The starting design is a 79-residue helical minibinder set against an Hpt domain protein from an unclassified Methyloversatilis.

Target sequence: MPPDSDIAANPVIDAVRIDDLRALLGDALDDILRTWLEDAPAGLAAARRAGQAGEPDALIKAIHGVKGSAGNVGAIELSEVSGVLERRLKRADPALDLDAELTRLDTCYTRAACHIRTLIRS

Starting binder: MRARDLYEWVIRRVARAFRERLANPRNESPEAIRREFEETKRIIARLFRPLLAEGEATAGDVRFFRYVAEKTAERVLAR

Computed backbone of the complex, before any changes:
């Protein structure tokens, strides 16, 4: 039986997705990756601001955006952790420690960014 | 999980079309190639429709995969 197939630990980057995107896009992938590296921190900052302002709809929207864009570029760890947080926010989970969860997302972004910078060729 | 599966499916479908075109060039008109990739974009939109309704995906996701399909078509046509 394959070990750990349903455990919540995701690889930082979906290497198969990156390879498929490179085959499709050639050099245009580099521009997409650079844009994501530049834009994702703004999305995380928007989430933190919405949380500090007590604005749950804006917070959910910001987290949803981070989840989607990360998934598109293959940052699967960040995408999945963002998705879990989004679902907890939609349920108004009373056990949620928002600051801890947003810090976890910042850490996921840092890991993804380190990997993605190694993938950019030009 | 469901969004991840859809993303993987979309990438594989577009990648397969591209690789087949480059590996086995065919006597196809540019119009036939464009029509195939327009159909691919319509399939992407259709697959994302329930995810958009459920809040599992965004309009940005649809735009991203349409962009991938468009760029792939450009590379096939430029060969």
């Amino acid at each position: 039986m394959p070990p750990d197939s349903d455990i919540a630990a995701n690889p930082v980057i979906d290497a198969v997705r990156i390879d498929d995107l490179r085959a499709l896009l050639g050099d245009a992938l580099d521009d997409i990756l650079r844009t994501w590296l530049e834009d994702a921190p703004a999305g995380l900052a928007a989430a933190r601001r919405a949380g500090q302002a007590g604005e749950p709809d804006a917070l959910i929207k910001a987290i949803h955006g981070v989840k989607g864009s990360a998934g598109n570029v293959g940052a699967i760890e960040l995408s999945e952790v963002s998705g879990v947080l989004e679902r907890r926010l939609k349920r108004a989970d009373p056990a949620l420690d928002l600051d801890a969860e947003l810090t976890r997302l910042d850490t996921c972004y840092t890991r993804a960014a380190c990997h993605i910078r190694t993938l950019i060729r030009s | 999980m469901r969004a991840r599966d859809l993303y993987e499916w979309v990438i594989r479908r577009v990648a397969r079309a591209f690789r087949e075109r480059l590996a086995n060039p065919r006597n196809e008109s540019p119009e036939a190639i464009r029509r195939e990739f327009e159909e691919t974009k319509r399939i992407i939109a259709r697959l994302f429709r329930p995810l958009l309704a459920e809040g599992e995906a965004t309009a940005g996701d649809v735009r991203f995969f349409r962009y991938v399909a468009e760029k792939t078509a450009e590379r096939v046509l430029a060969r």

All structures and binding effects described here come from computation, not from measurement.

The binder holds the target mainly with its first and third helices. Its Val14, Ala15, Phe18, Val68 and Thr72 gather around target Leu24, while its Phe64 and Tyr67 rest on target Ile32. Binder Arg75 lies across target Leu24 and Leu25 and hydrogen-bonds to the backbone there. Further polar links join binder Asp61 to target Asn72, binder Arg4 to target Glu80, and the backbone at binder Gly55 to target His64.

Each trial makes a replacement in the best design so far, and only improvements are carried forward.

## Trial 1: Glu36→Asp

How does Glu36→Asp, in the binder's second helix, compare with the starting design? It is predicted to match it. The side chain shortens but keeps its negative charge, and neither version has a lasting contact with the target. Binder Arg75 stops leaning on target Leu24, at no apparent cost.

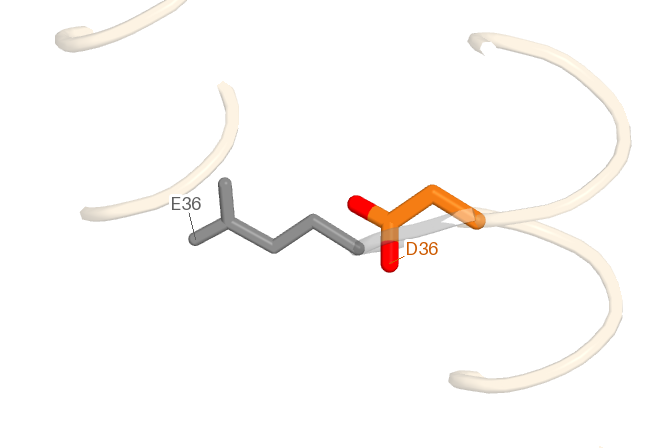
Glu36→Asp, with the old side chain gray and the new one orange; target residues, blue in close-ups, are too distant to appear here. In every panel, a dashed line is a polar contact in that particular model; the description keeps to bonds found in a majority of the models.

## Trial 2: Arg4→Glu

Would Arg4→Glu, in the first helix, make the design bind less well? No, it is expected to bind about as well. Reversing the charge removes a salt bridge to target Glu80 and leaves the glutamate just grazing target Arg17. That bridge seems to contribute little, as is common where water competes for the charges.

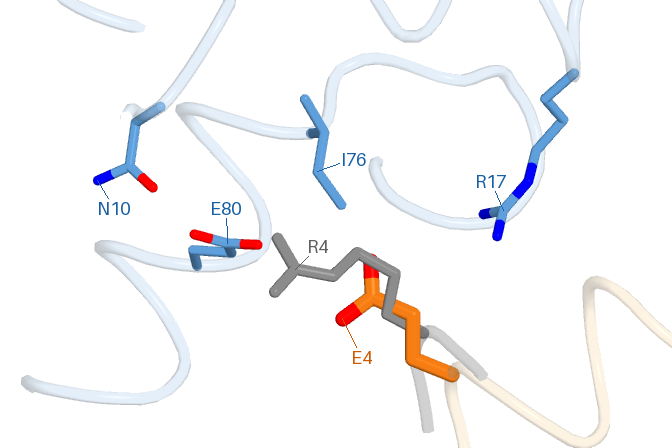
Arg4→Glu with target Asn10, Arg17, Ile76 and Glu80.

## Trial 3: Arg75→Trp

How does binding shift, if at all, with Arg75→Trp in the third helix? Predicted binding shifts downward. Arginine hydrogen-bonds to the backbone of target Ala23 and Leu24 while lying against Leu24 and Leu25. The variant cannot be placed reliably, but a rigid ring is probably a poor substitute for that flexible hydrogen-bond donor.

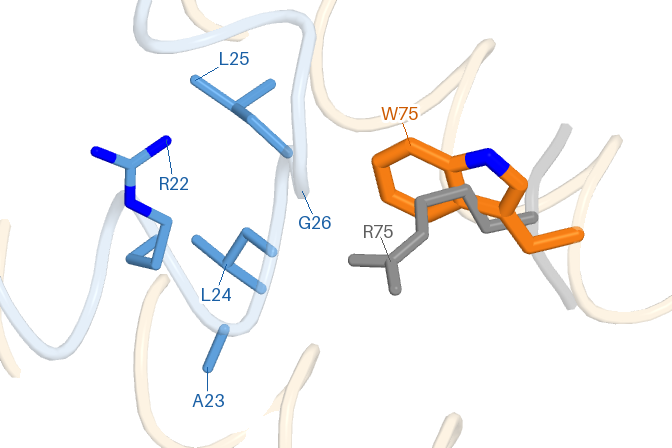
Arg75→Trp laid onto the earlier pose, beside target Arg22 through Gly26.

## Trial 4: Tyr67→Trp

What does Tyr67→Trp do to the binder? It is predicted to underperform the starting design. This third-helix tyrosine rests on target Ile32, whereas the tryptophan variant has no dependable pose. The larger ring may fit that surface badly, even though it is also aromatic.

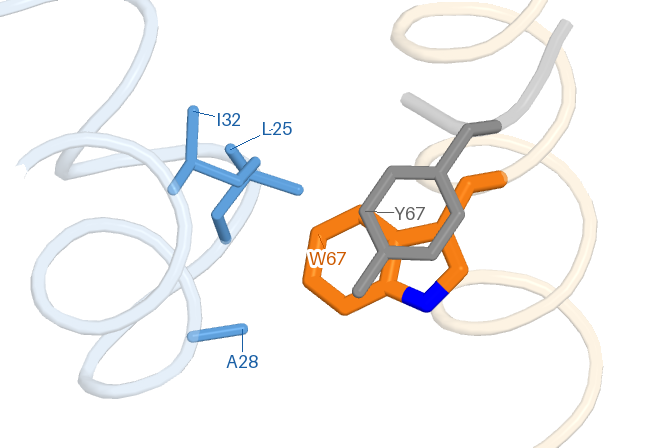
Tyr67→Trp laid onto the earlier pose, with target Leu25, Ala28 and Ile32.

## Trial 5: Thr72→Val

Would Thr72→Val, in the third helix, weaken binding? No, computed binding is about the same. Valine has nearly the shape of threonine, with a methyl in place of the hydroxyl, and both sit against target Leu24. The hydroxyl appears dispensable in this design.

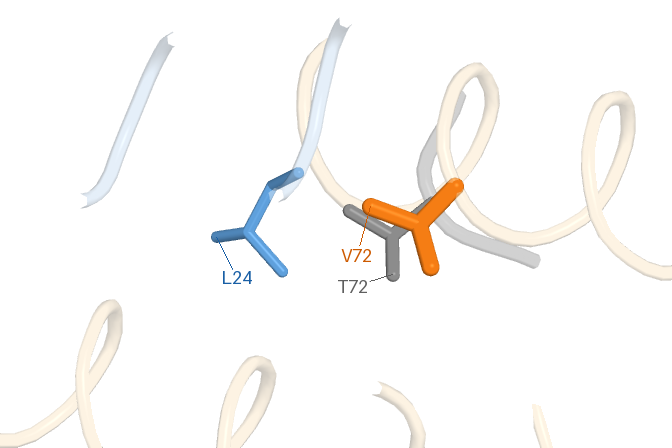
Thr72→Val beside target Leu24.

## Trial 6: Arg75→Met

Which way, if either, does Arg75→Met move binding? It moves down in the prediction, and the variant's placement is uncertain. Methionine is long and flexible, but its side chain cannot donate hydrogen bonds to the backbone of target Ala23 and Leu24. Nonpolar length alone seems insufficient here.

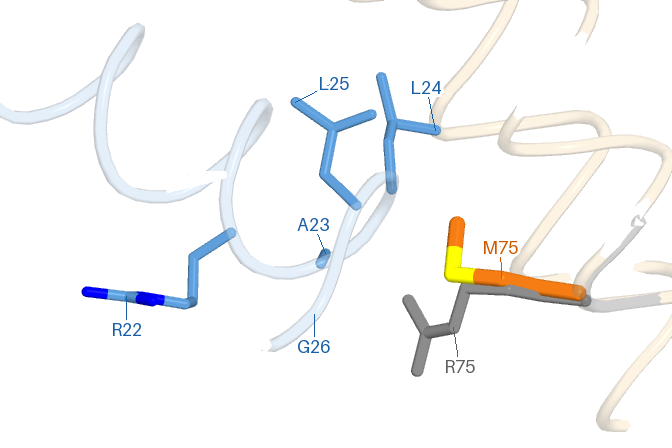
Arg75→Met laid onto the earlier pose, beside target Arg22 through Gly26.

## Trial 7: Thr72→Asn

How does the binder fare with Thr72→Asn? It is expected to fall short of the starting design. No trustworthy pose emerges to show what becomes of the contact with target Leu24. Since valine is tolerated, that leucine probably suits a compact, branched neighbor better than a polar amide.

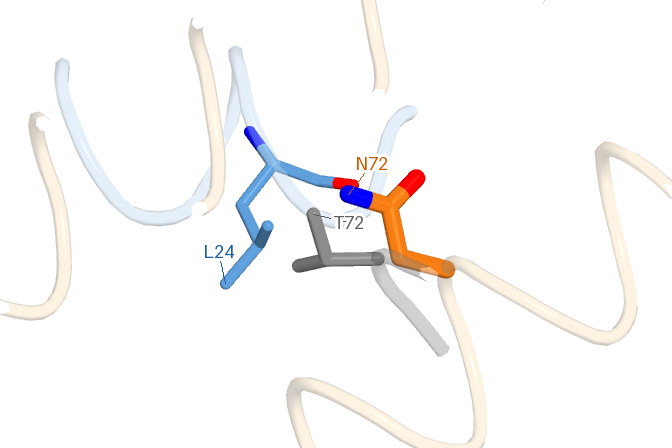
Thr72→Asn beside target Leu24.

## Trial 8: Ile11→Asp

Would the Ile11→Asp variant bind less well? No, it is modelled as binding about equally. In the first helix, an isoleucine touching target Asp20 becomes a negative charge close to that same acid, and binder Thr58 leaves target His64. New contacts may offset the repulsion: binder Arg19 and Leu22 meet target Leu24, and binder Glu56 makes a backbone hydrogen bond to target His64.

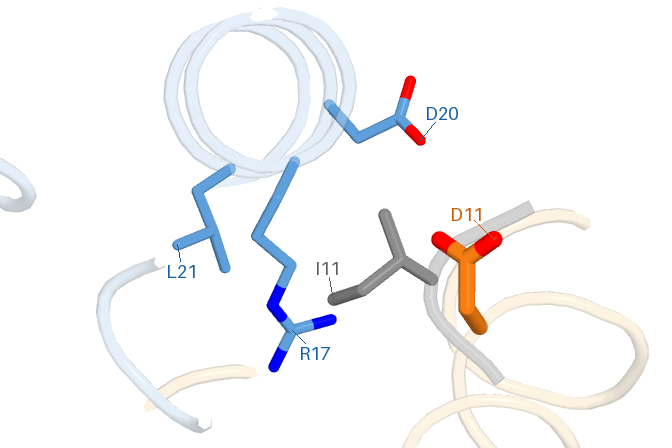
Ile11→Asp with target Arg17, Asp20 and Leu21.

## Trial 9: Phe37→Tyr

Does binding shift with Phe37→Tyr, in the second helix? Predicted binding shifts upward, and this becomes the best design so far. Neither ring steadily touches the target, and binder Thr58 loses its contact with target His64, so the contacts do not explain the gain. The added hydroxyl may act within the binder itself.

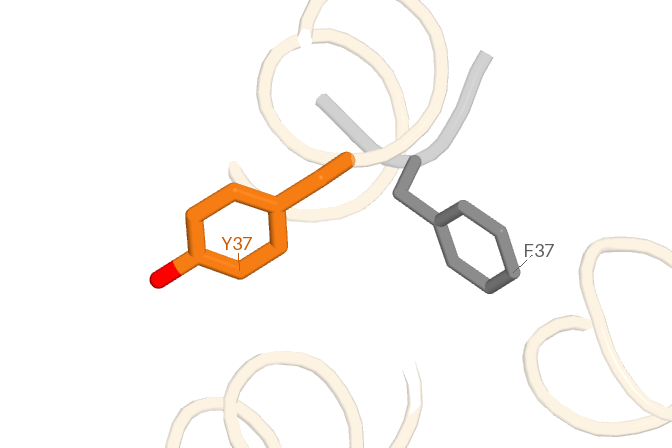
Phe37→Tyr, with no target residue near enough to draw.

## Trial 10: Arg19→Gly

How does adding Arg19→Gly affect the Tyr37 design? The variant is predicted to outperform it, and Gly19 is carried forward. In the Tyr37 design, this first-helix arginine forms a salt bridge with target Asp20, whereas glycine makes no lasting contact. Losing a bridge does not account for an improvement, especially as glycine usually destabilizes helices, so the cause remains open.

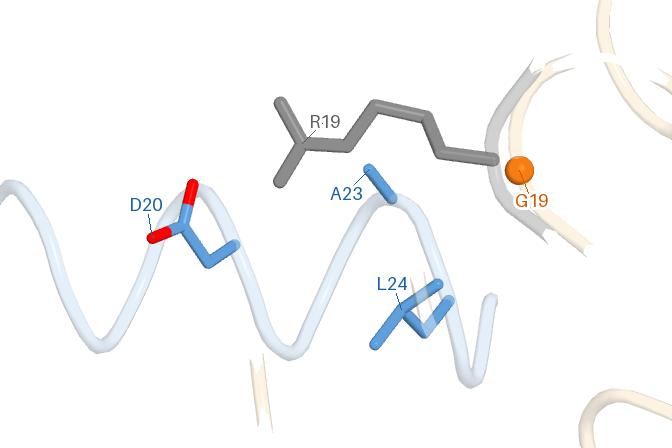
Arg19→Gly with target Asp20, Ala23 and Leu24.

## Trial 11: Arg75→Lys

Would Arg75→Lys bind less well than the best design so far? Yes, far less well, by the prediction. Arginine here lies along target Leu24, Leu25 and Gly26 and keeps its hydrogen bonds to the backbone, while the lysine variant has no reliable placement. Lysine preserves the positive charge, so what matters is probably arginine's broad, flat tip, which can reach neighboring carbonyls together.

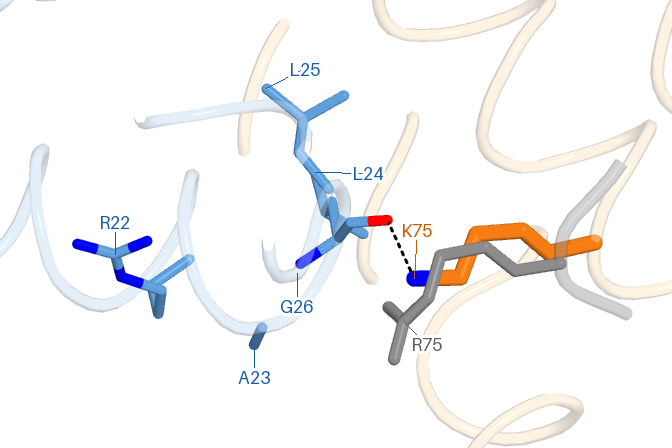
Arg75→Lys beside target Arg22 through Gly26.

## Trial 12: Glu8→Arg

What happens to binding with Glu8→Arg, in the first helix? Computed binding falls. Glutamate sits near the like charge of target Asp14, and arginine only brushes target Arg17. Binder Tyr7 and Ile11 gain contacts with target Arg17 and Leu21, respectively, while binder Lys71 loses target Ala28. The replacement may exchange one repulsion for another, though the contacts give no clear explanation.

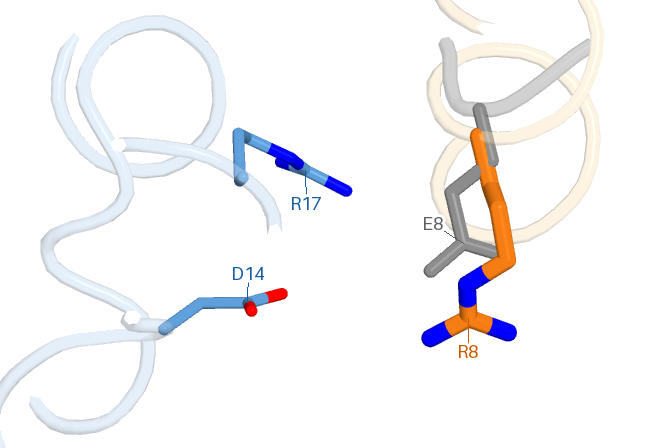
Glu8→Arg with target Asp14 and Arg17.

## Trial 13: Thr72→Trp

How does Thr72→Trp compare with the best design so far? It is predicted to do far worse. Threonine now both touches target Leu24 and hydrogen-bonds to its backbone. The variant cannot be positioned with confidence, but tryptophan is probably too bulky for a site that accepts threonine and valine.

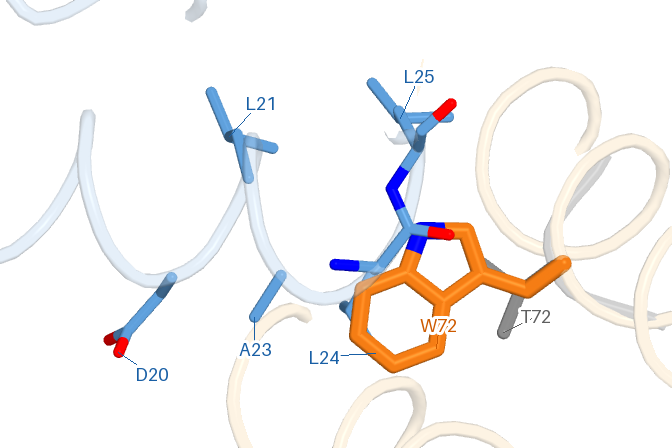
Thr72→Trp laid onto the earlier pose, with target Asp20, Leu21, Ala23, Leu24 and Leu25.

## Trial 14: Arg75→Leu

Would Arg75→Leu loosen the binder's hold? Yes, it is expected to bind much less well, and its pose is unresolved. Leucine could in principle suit target Leu24 and Leu25, but it cannot replace arginine's hydrogen bonds to the backbone. Together with tryptophan, methionine and lysine, it suggests that this site needs arginine's particular reach and bonding geometry.

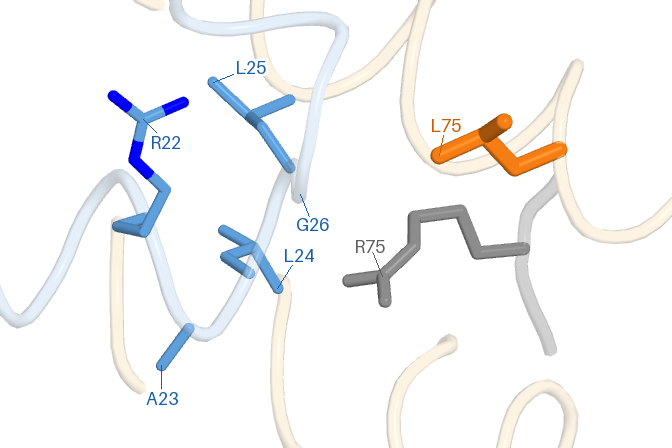
Arg75→Leu beside target Arg22 through Gly26.

## Trial 15: Arg13→Leu

How does binding change, if at all, with Arg13→Leu in the first helix? Predicted binding rises sharply, making this the best design so far. Neither residue steadily contacts the target, but the pose shifts. In the second helix, binder Ile43 now meets target Asp20 and Leu24, and binder Arg46 forms a salt bridge with target Asp20.

In exchange, binder Arg4, Val14 and Gly55 lose their respective links to target Glu80, Leu24 and His64. Leucine may alter how the binder's helices settle together, favoring the new pose indirectly.

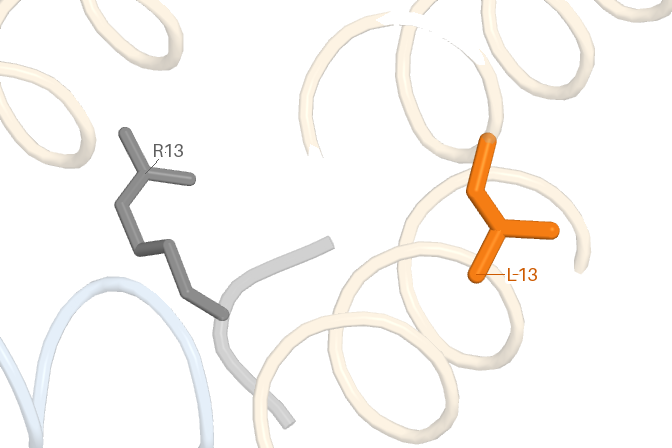
Arg13→Leu, with the old binder laid onto the new pose and no target residue close enough to draw.

## Trial 16: Thr58→Asp

What effect does Thr58→Asp have on the design carrying Leu13? It is predicted to leave binding about level. This position lies in the loop before the third helix, and both side chains only skim target His64. So marginal a contact probably gives the new charge little to work with.

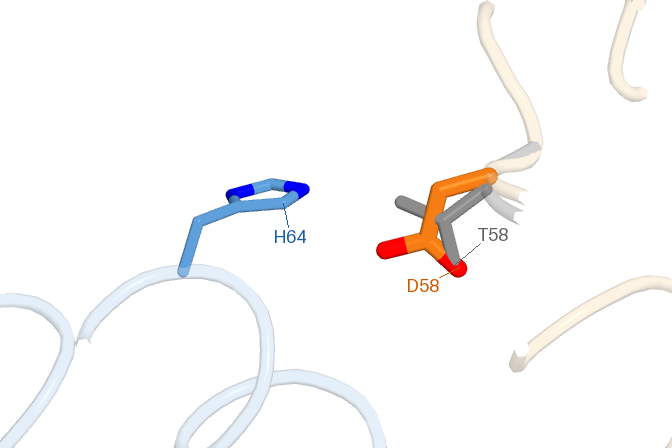
Thr58→Asp beside target His64.

## Trial 17: Pro50→Tyr

Would Pro50→Tyr, in the second helix, reduce binding? No, modelled binding stays about where it is. Proline makes glancing contact with target Arg17, and tyrosine finds no steady partner on the target. Little is lost, and the aromatic ring apparently adds nothing to the interface.

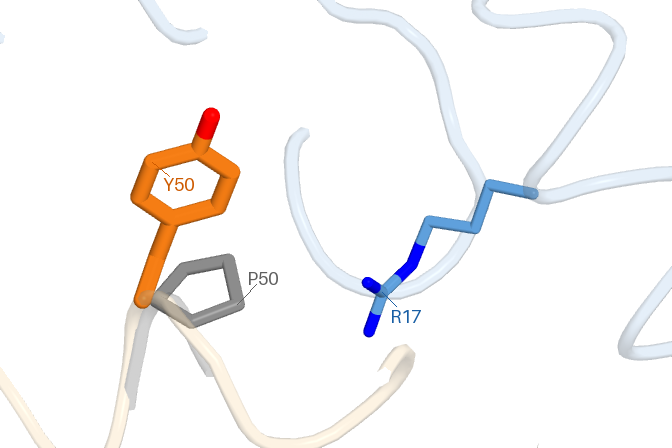
Pro50→Tyr beside target Arg17.

## Trial 18: Phe64→Tyr

Does Phe64→Tyr, in the third helix, shift binding either way? No appreciable shift is predicted. Both rings lie against target Ile32 and Asn72. Tyrosine adds a hydrogen bond to the backbone of target Asn72 but gives up target Leu21. Binder Leu47 also loses target Asp20, and binder Tyr67 loses target Ala28, so the new bond and the lost packing may cancel.

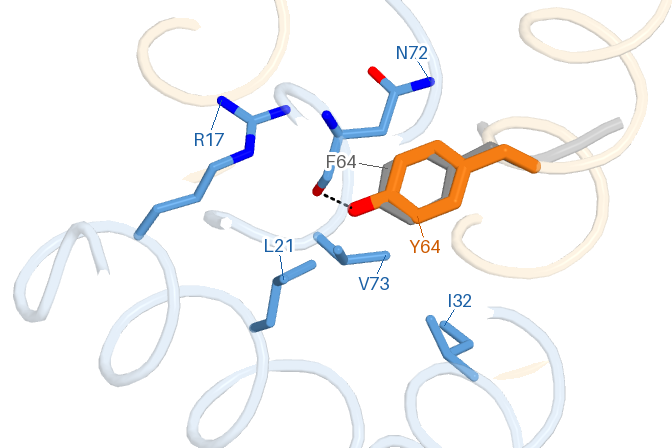
Phe64→Tyr with target Arg17, Leu21, Ile32, Asn72 and Val73.

## What the predictions favor

The best design overall carries Arg13→Leu + Arg19→Gly + Phe37→Tyr and is predicted to bind far better than the starting design.

Final binder: MRARDLYEWVIRLVARAFGERLANPRNESPEAIRREYEETKRIIARLFRPLLAEGEATAGDVRFFRYVAEKTAERVLAR

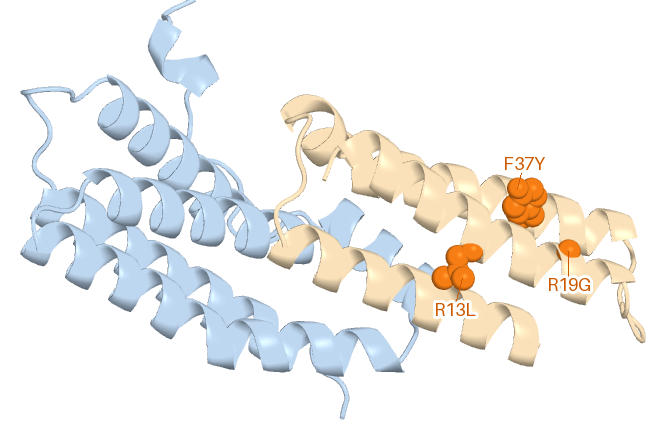
The final complex, with the target pale blue, the binder pale orange and the side chains that differ from the start as orange spheres.

The predictions favor nonpolar cover for target Leu21, Leu24, Leu25, Ala28 and Ile32. The binder's second and third helices supply it through aliphatic Ile43, Leu47 and Val68, aromatic Phe64 and Tyr67, and the long side chain of Lys71. Complementary polar groups complete the interface: binder Arg46 pairs with target Asp20, binder Glu54 with target Lys67, and binder Asp61 with target Asn72, while binder Leu47 makes a backbone hydrogen bond to target Arg17.

The clearest preference is for arginine at binder position 75, bonding to the backbone of target Ala23 and Leu24. Tryptophan, methionine, leucine and even lysine all lower predicted binding there. In the earlier pose, binder position 72 favors compact threonine or valine over asparagine or tryptophan, position 67 favors tyrosine over tryptophan, and position 8 favors glutamate over arginine. In the final pose, binder position 64 accepts phenylalanine or tyrosine.

The predictions also favor Leu13, Gly19 and Tyr37 in the binder, although none steadily touches the target. They support keeping Arg75, avoiding tryptophan at the tested third-helix contacts, and exploring positions outside the interface that may influence how the binder sits.